Sequence changes in a minibinder against an Actinomycetes cupin

The target was a cupin from Actinomycetes, with the sequence: MPSVESALLKALDEARVSAKGRSAAILVHDGPLRQTVIGLRSGQVLAEHNSPPAASLYVLRGRVRVTGQDQSDVSAGEIVALTHVRHGVEALEDSVFLLTTVTSQAGDSHGGGPQERPHE

The starting minibinder had the sequence: MIRYSEEKERRLRRLYRRLARRFGVSARDLANYAEQVRRAVGRGMDRRDVRFWARVLGAEVEVLRRLWRAMR

Backbone model:
Amino acid sequence: MPSVESALLKALDEARVSAKGRSAAILVHDGPLRQTVIGLRSGQVLAEHNSPPAASLYVLRGRVRVTGQDQSDVSAGEIVALTHVRHGVEALEDSVFLLTTVTSQAGDSHGGGPQERPHE
Amino acid sequence: MIRYSEEKERRLRRLYRRLARRFGVSARDLANYAEQVRRAVGRGMDRRDVRFWARVLGAEVEVLRRLWRAMR
């Protein structure tokens, strides 16, 4: 389970059998730092959302299209930063990628930064 | 995105403040979680999706579960 290779194979298998064609497993959870292996079956789309304050996407297998302000195709072995932009991810083939995220800590943004209201 | 009655929107805003305080979540992160859950509910989000999106967003599962429960 701790190896990226075993997590890749498990995520791929789970995404293929999943009713929604996707899987997620946490590899690293260290305070605000998270590293999560995401599997997406070909054609599946992770809808657009804002990243945590810092994030990257490293493709372990397959090829994905990262959408948002700029569009880029990311193939196995490639990594892209996702920080500060709203994005979505489309699997161009059965894919697995490593999502590294850093979240805000309590007190970092309480009342201090621009507010994104849950509904406006 | 799903629109709710004005009364429910007020209740949701109170819930967001309580969750932020209880779980130590920044206003920015909570707004992001709430927006994502609202969009996902409009697409048919169910209980299995809660854990998935928590992992994608770097959120505590319980925060997303409570948001989902309130918005479904």
């Amino acid at each position: 389970m701790p190896s990226v290779e075993s997590a890749l194979l498990k995520a791929l298998d789970e995404a293929r059998v999943s009713a929604k064609g996707r899987s997620a497993a946490i590899l690293v959870h260290d305070g605000p730092l998270r590293q999560t292996v995401i599997g997406l079956r070909s054609g599946q789309v992770l809808a657009e959302h804002n990243s945590p304050p810092a994030a990257s996407l490293y493709v372990l297998r397959g090829r994905v299209r990262v959408t948002g302000q700029d569009q880029s195709d990311v193939s196995a072995g490639e990594i892209v930063a996702l920080t500060h932009v709203r994005h979505g991810v489309e699997a161009l083939e059965d894919s697995v990628f490593l999502l590294t995220t850093v979240t805000s800590q309590a007190g970092d943004s309480h009342g201090g930064g621009p507010q994104e209201r849950p509904h406006e | 995105m799903i629109r709710y009655s004005e009364e429910k929107e007020r209740r949701l805003r109170r819930l967001y403040r309580r969750l932020a305080r209880r779980f130590g979540v920044s206003a920015r992160d909570l707004a992001n979680y709430a927006e994502q859950v609202r969009r996902a509910v409009g697409r048919g989000m169910d209980r299995r999706d809660v854990r998935f999106w928590a992992r994608v967003l770097g959120a505590e599962v319980e925060v997303l579960r409570r948001l989902w429960r309130a918005m479904r």

All structures and effects on binding were predicted by computation rather than measured.

Introduced into the binder in round 1, Y16→W, A31→E and Q36→T gave about the same predicted affinity. Threonine lay against target H49 as glutamine had, and neither W16 nor E31 made steady contact. Although the pose shifted, the starting design remained the parent sequence.

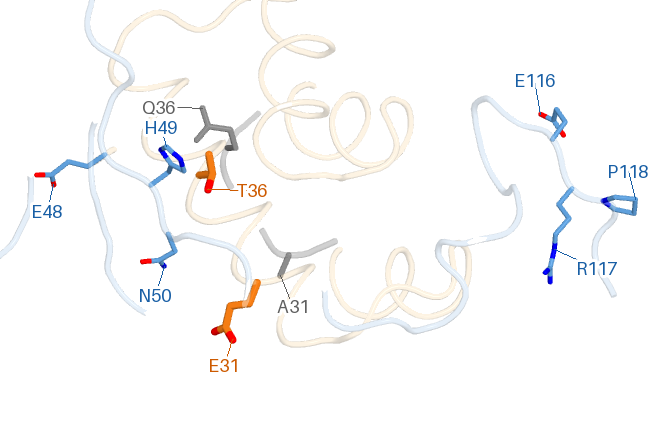
Q36→T and A31→E are shown with target H49, N50 and R117, with old side chains gray, new ones orange and target residues blue. The close-ups each come from a single predicted structure, whose polar contacts are dashed; some don't hold up in repeat predictions, and the text doesn't count them.

In round 2, the computed effect of N32→D, Q36→D and R55→I was favorable for binding. In a shifted pose, D36 in the binder's second helix kept the contact with target H49 and added hydrogen bonds to N50 and a salt bridge to R86. Binder residue 32, previously only grazing N50, now hydrogen-bonded to it through the backbone. In the third helix, I55 gave up arginine's hydrogen bond to target A24 but lay across the strand residues A24, I26 and T36. An acid near arginine and a hydrophobic group on a largely nonpolar surface were both plausible gains, though neither was isolated. All three mutations entered the parent sequence.

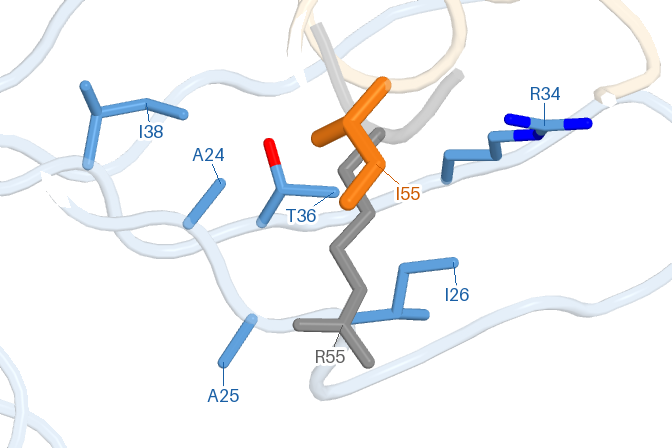
R55→I is shown with target A24, I26 and T36.

In round 3, R48→K with F52→M weakened predicted affinity for the target. Binder F52, in the third helix, had nestled among target R22, S23, A24, I38 and L46, whereas methionine reached only R22 and L46. Binder I55 also lost A24, and residue 48 lost a faint contact with target K20. The flexible chain probably filled this site less well than the ring.

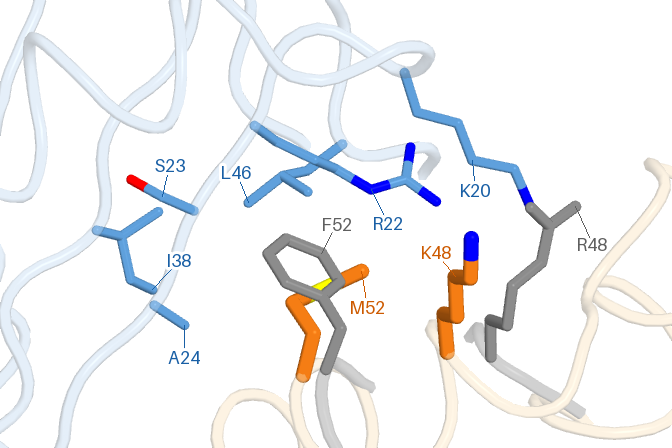
F52→M and R48→K are shown with target K20, R22, A24, I38 and L46.

Modelled affinity following A27→R and D36→N, in round 4, turned out lower. Binder residue 27 made no steady contact in either form. Asparagine at 36 still bonded to the backbone of target N50 but not its side chain, and offered R86 a hydrogen bond in place of a salt bridge. The lost charge was a likely cause.

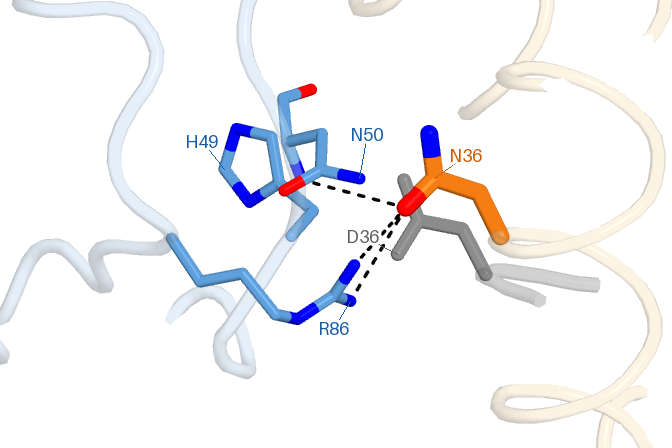
D36→N is shown with target H49, N50 and R86.

The finding for Y33→W, D36→N and R43→K in round 5 was that predicted binding deteriorated. Binder residue 36 again lost its salt bridge to target R86, and this time its contact with H49 too. Lysine at 43 did not retain arginine's contact with target A47, while residue 33 stayed unengaged. Suspicion again fell on D36→N, although it had not been tested alone.

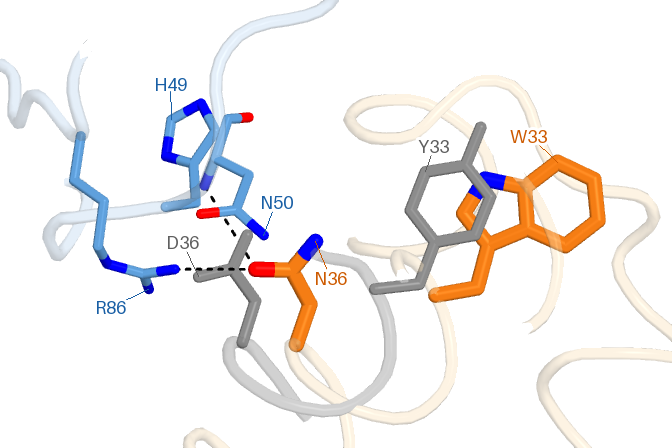
D36→N and Y33→W are shown with target H49, N50 and R86.

Introduced in round 6, R43→P and D49→P gave a severely compromised predicted affinity. Binder R43 had rested on target A47, and D49 had formed salt bridges with target K20 and R22. The variant could not be placed reliably. Both sites were helical, and proline, which lacks a backbone amide hydrogen, may have distorted the helices besides removing those contacts.

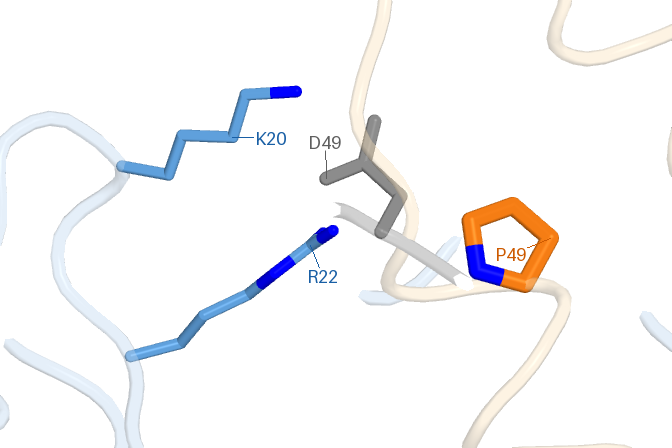
D49→P is shown with target K20 and R22, with the variant laid onto the parent's pose.

In round 7, the computed effect of E35→Y, D36→N and D49→E was strongly unfavorable for binding. Binder E35 and D36 had both engaged target N50 and R86, so neutralizing them together may have removed an anchor. With no dependable model of the complex, the part played by each mutation was unclear.

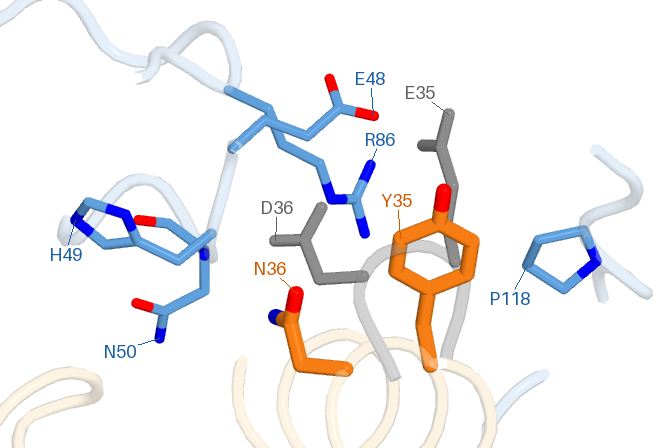
D36→N and E35→Y are shown with target H49, N50 and R86.

In round 8, D49→E alone left predicted affinity essentially as it was. The pose shifted, but the longer acid kept the salt bridges to target K20 and R22, suggesting that charge mattered more than length here and that this mutation had not by itself caused the preceding loss. The parent sequence retained D49.

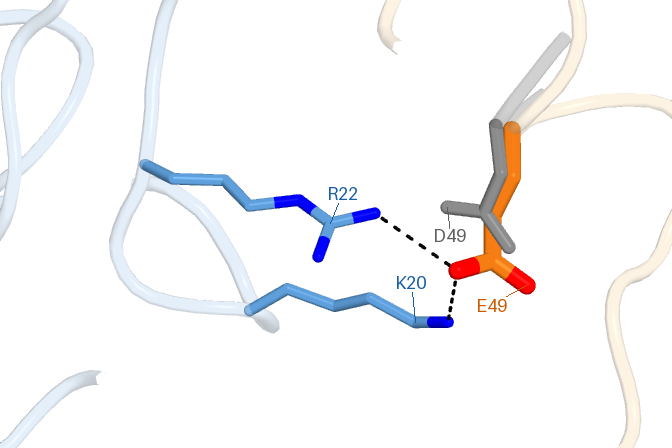
D49→E is shown with target K20 and R22.

Modelled affinity following R39→D and F52→Y, in round 9, was lower. Binder residue 39 exchanged a like-charge encounter with target R86 for a salt bridge, while tyrosine at 52 lost phenylalanine's contacts with target S23 and I38. Binder W53 and V56 gained contact with target L46, but a poor fit of the added hydroxyl may have outweighed these gains. Neither mutation was kept.

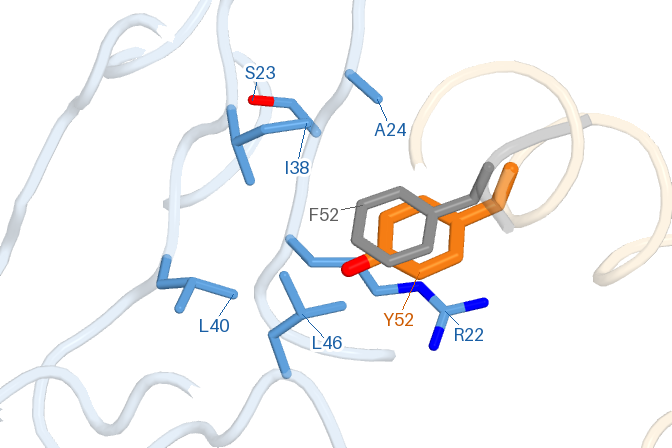
F52→Y is shown with target R22, S23, A24, I38 and L46.

For R51→I and G58→D in round 10, the prediction was that binding deteriorated sharply. Binder R51 had only brushed target A24, and G58, in the loop after the third helix, had lain at the edge of contact with target R34, T101 and T103. No trustworthy pose emerged, and such faint contacts did not explain the loss.

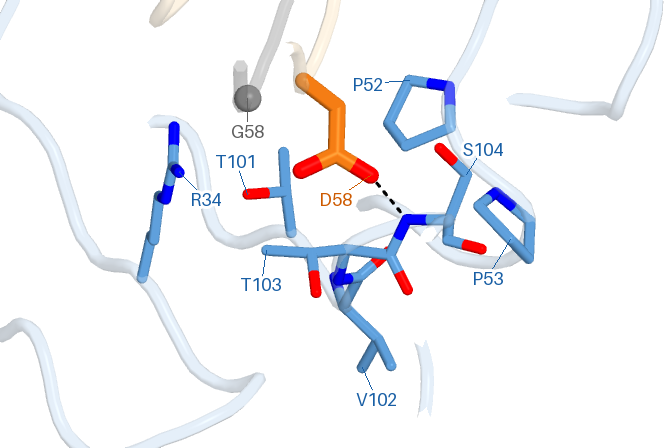
G58→D is shown with target R34, T101 and T103.

Introduced in round 11, R28→H, D49→H and E60→L gave a greatly reduced predicted affinity, with no reliable placement on the target. Binder R28 and E60 had made only marginal contacts. The likeliest cause was therefore at 49, where a mostly neutral histidine could not replace the salt bridges to target K20 and R22.

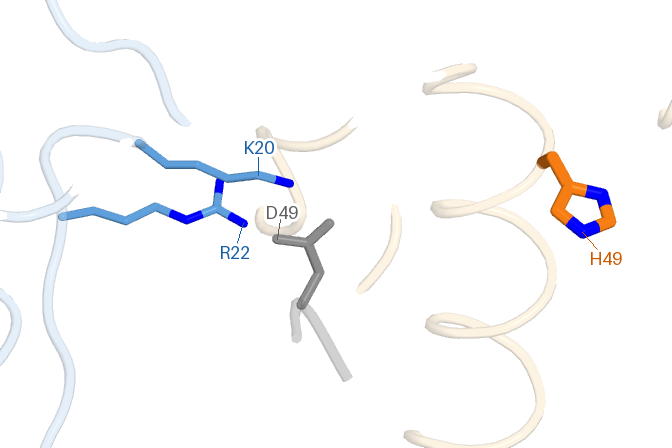
D49→H is shown with target K20 and R22, with the variant superimposed on the parent's pose.

In round 12, the computed effect of D29→E was favorable for binding. Aspartate in the binder's second helix had hydrogen-bonded to S104 in a target loop. Glutamate bonded to that residue's backbone and lay against it, while binder W53 gained contact with target L46. The extra methylene apparently supplied useful reach, and E29 joined the parent sequence.

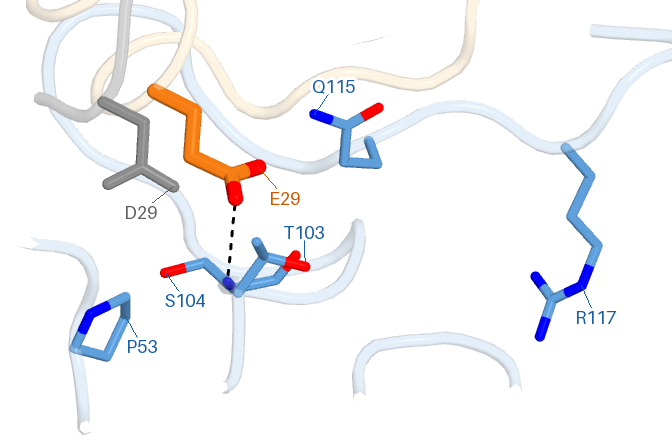
D29→E is shown with target P53, T103 and S104.

In round 13, E29→N with E35→Y left predicted affinity about the same. Asparagine kept a hydrogen bond to target S104, and tyrosine leaned on target R86 in place of glutamate's salt bridge and its hydrogen bond to N50. The pose shifted, and binder F52, W53 and I55 each lost some packing. The contacts did not explain why these losses were tolerated, and the parent sequence stood.

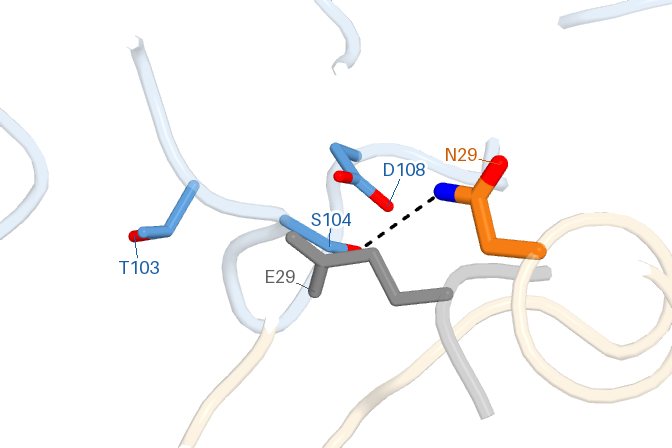
E29→N is shown with target T103, S104 and D108.

Modelled affinity following D32→Y and D36→Q, in round 14, turned out far lower. Both aspartates had held target N50, and D36 had also paired with R86. The variant had no credible pose, but added bulk and lost charge plausibly disrupted this polar cluster.

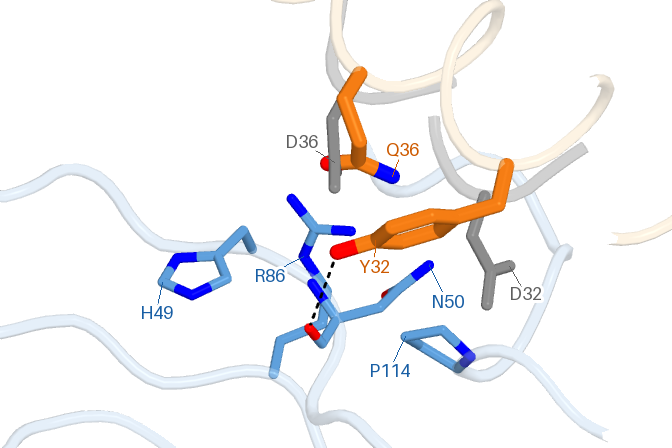
D36→Q and D32→Y are shown with target H49, N50 and R86.

The finding for A59→W in round 15 was that predicted binding deteriorated greatly. Alanine in this binder loop had made a backbone hydrogen bond to target R34. Tryptophan made no steady contact, and binder E35 also lost its salt bridge to target R86, suggesting that the large ring disturbed the interface beyond its own site.

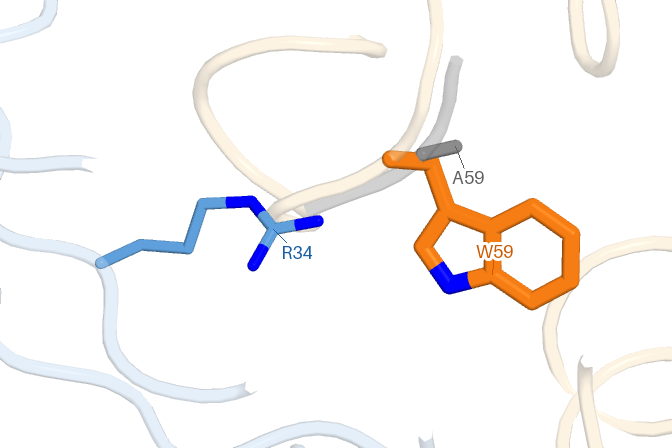
A59→W is shown with target R34.

Introduced into the binder in round 16, R22→E and R39→D gave an improved predicted affinity. Binder residue 22, in the first helix, had no steady target contact before or after. At 39, a positive charge beside target R86 again gave way to a salt bridge. This was the probable source of the gain and pointed to F52→Y as the liability in round 9, although a longer-range effect of E22 could not be excluded. Both mutations were carried forward.

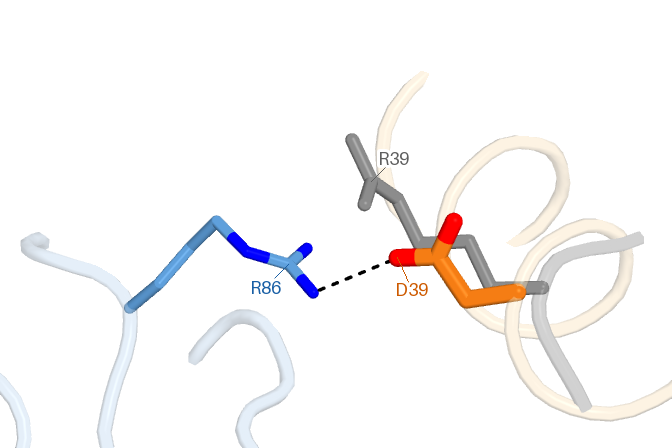
R39→D is shown with target R86.

In round 17, the computed effect of A59→Q was unfavorable for binding. Glutamine preserved the backbone bond to target R34 and added a hydrogen bond to Q105, so the contacts did not account for the decline. Together with round 15, it suggested a preference for a small residue here.

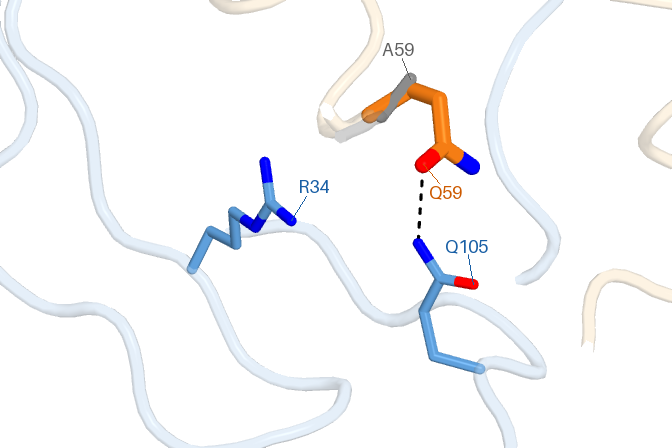
A59→Q is shown with target R34 and Q105.

In round 18, G58→S improved predicted affinity for the target. Where glycine had only skimmed the surface, serine hydrogen-bonded to target T101. Binder I55 gained contact with target A25, although F52 lost I38. A small, neutral polar group seemed to suit this position, where aspartate had accompanied a large loss, and S58 was retained.

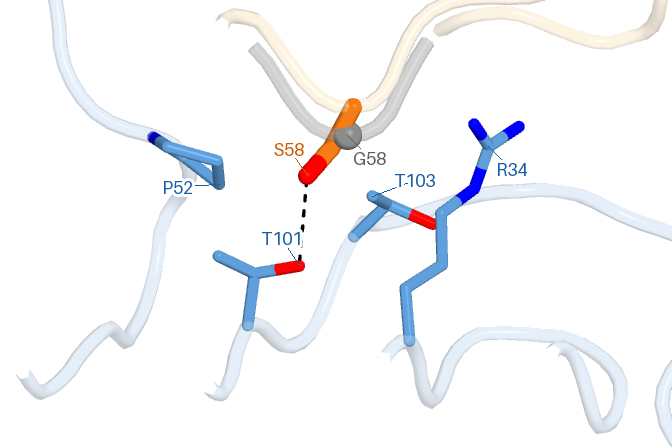
G58→S is shown with target R34, P52, T101 and T103.

The best design carried R22→E, D29→E, N32→D, Q36→D, R39→D, R55→I and G58→S, and was predicted to bind far better than the starting design, with a confidently modelled interface. Its sequence was: MIRYSEEKERRLRRLYRRLAREFGVSARELADYAEDVRDAVGRGMDRRDVRFWAIVLSAEVEVLRRLWRAMR

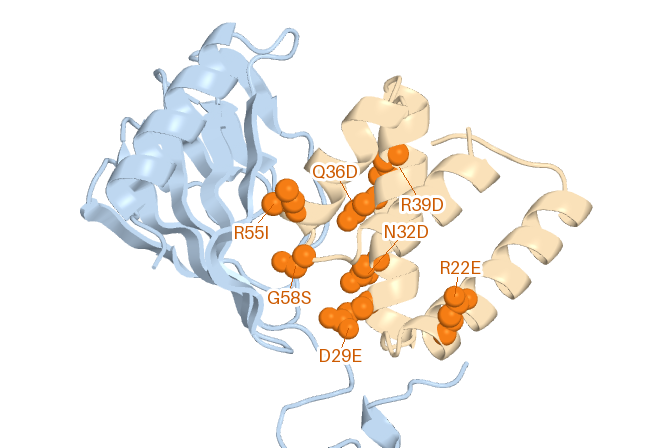
The final complex is shown with the target pale blue, the binder pale orange and side chains that differ from the start as orange spheres.

Overall, the predictions favored an acidic face on the binder's second helix, with D32, E35, D36 and D39 gathered around target N50 and R86, and E29 reaching target S104. In the third helix they favored an acid of either length at 49 for target K20 and R22, phenylalanine at 52 and isoleucine at 55 for the strands around target A24, and W53 against target L46 and H49. In the following loop they favored small residues, with S58 bonding to target T101 and the backbone of A59 to target R34. They disfavored larger side chains at binder position 59 and, on the less certain evidence of combined mutations, loss of the acid at 36 or 49, positive charge at 39, methionine or tyrosine at 52, aspartate at 58 and proline in the contacting helices.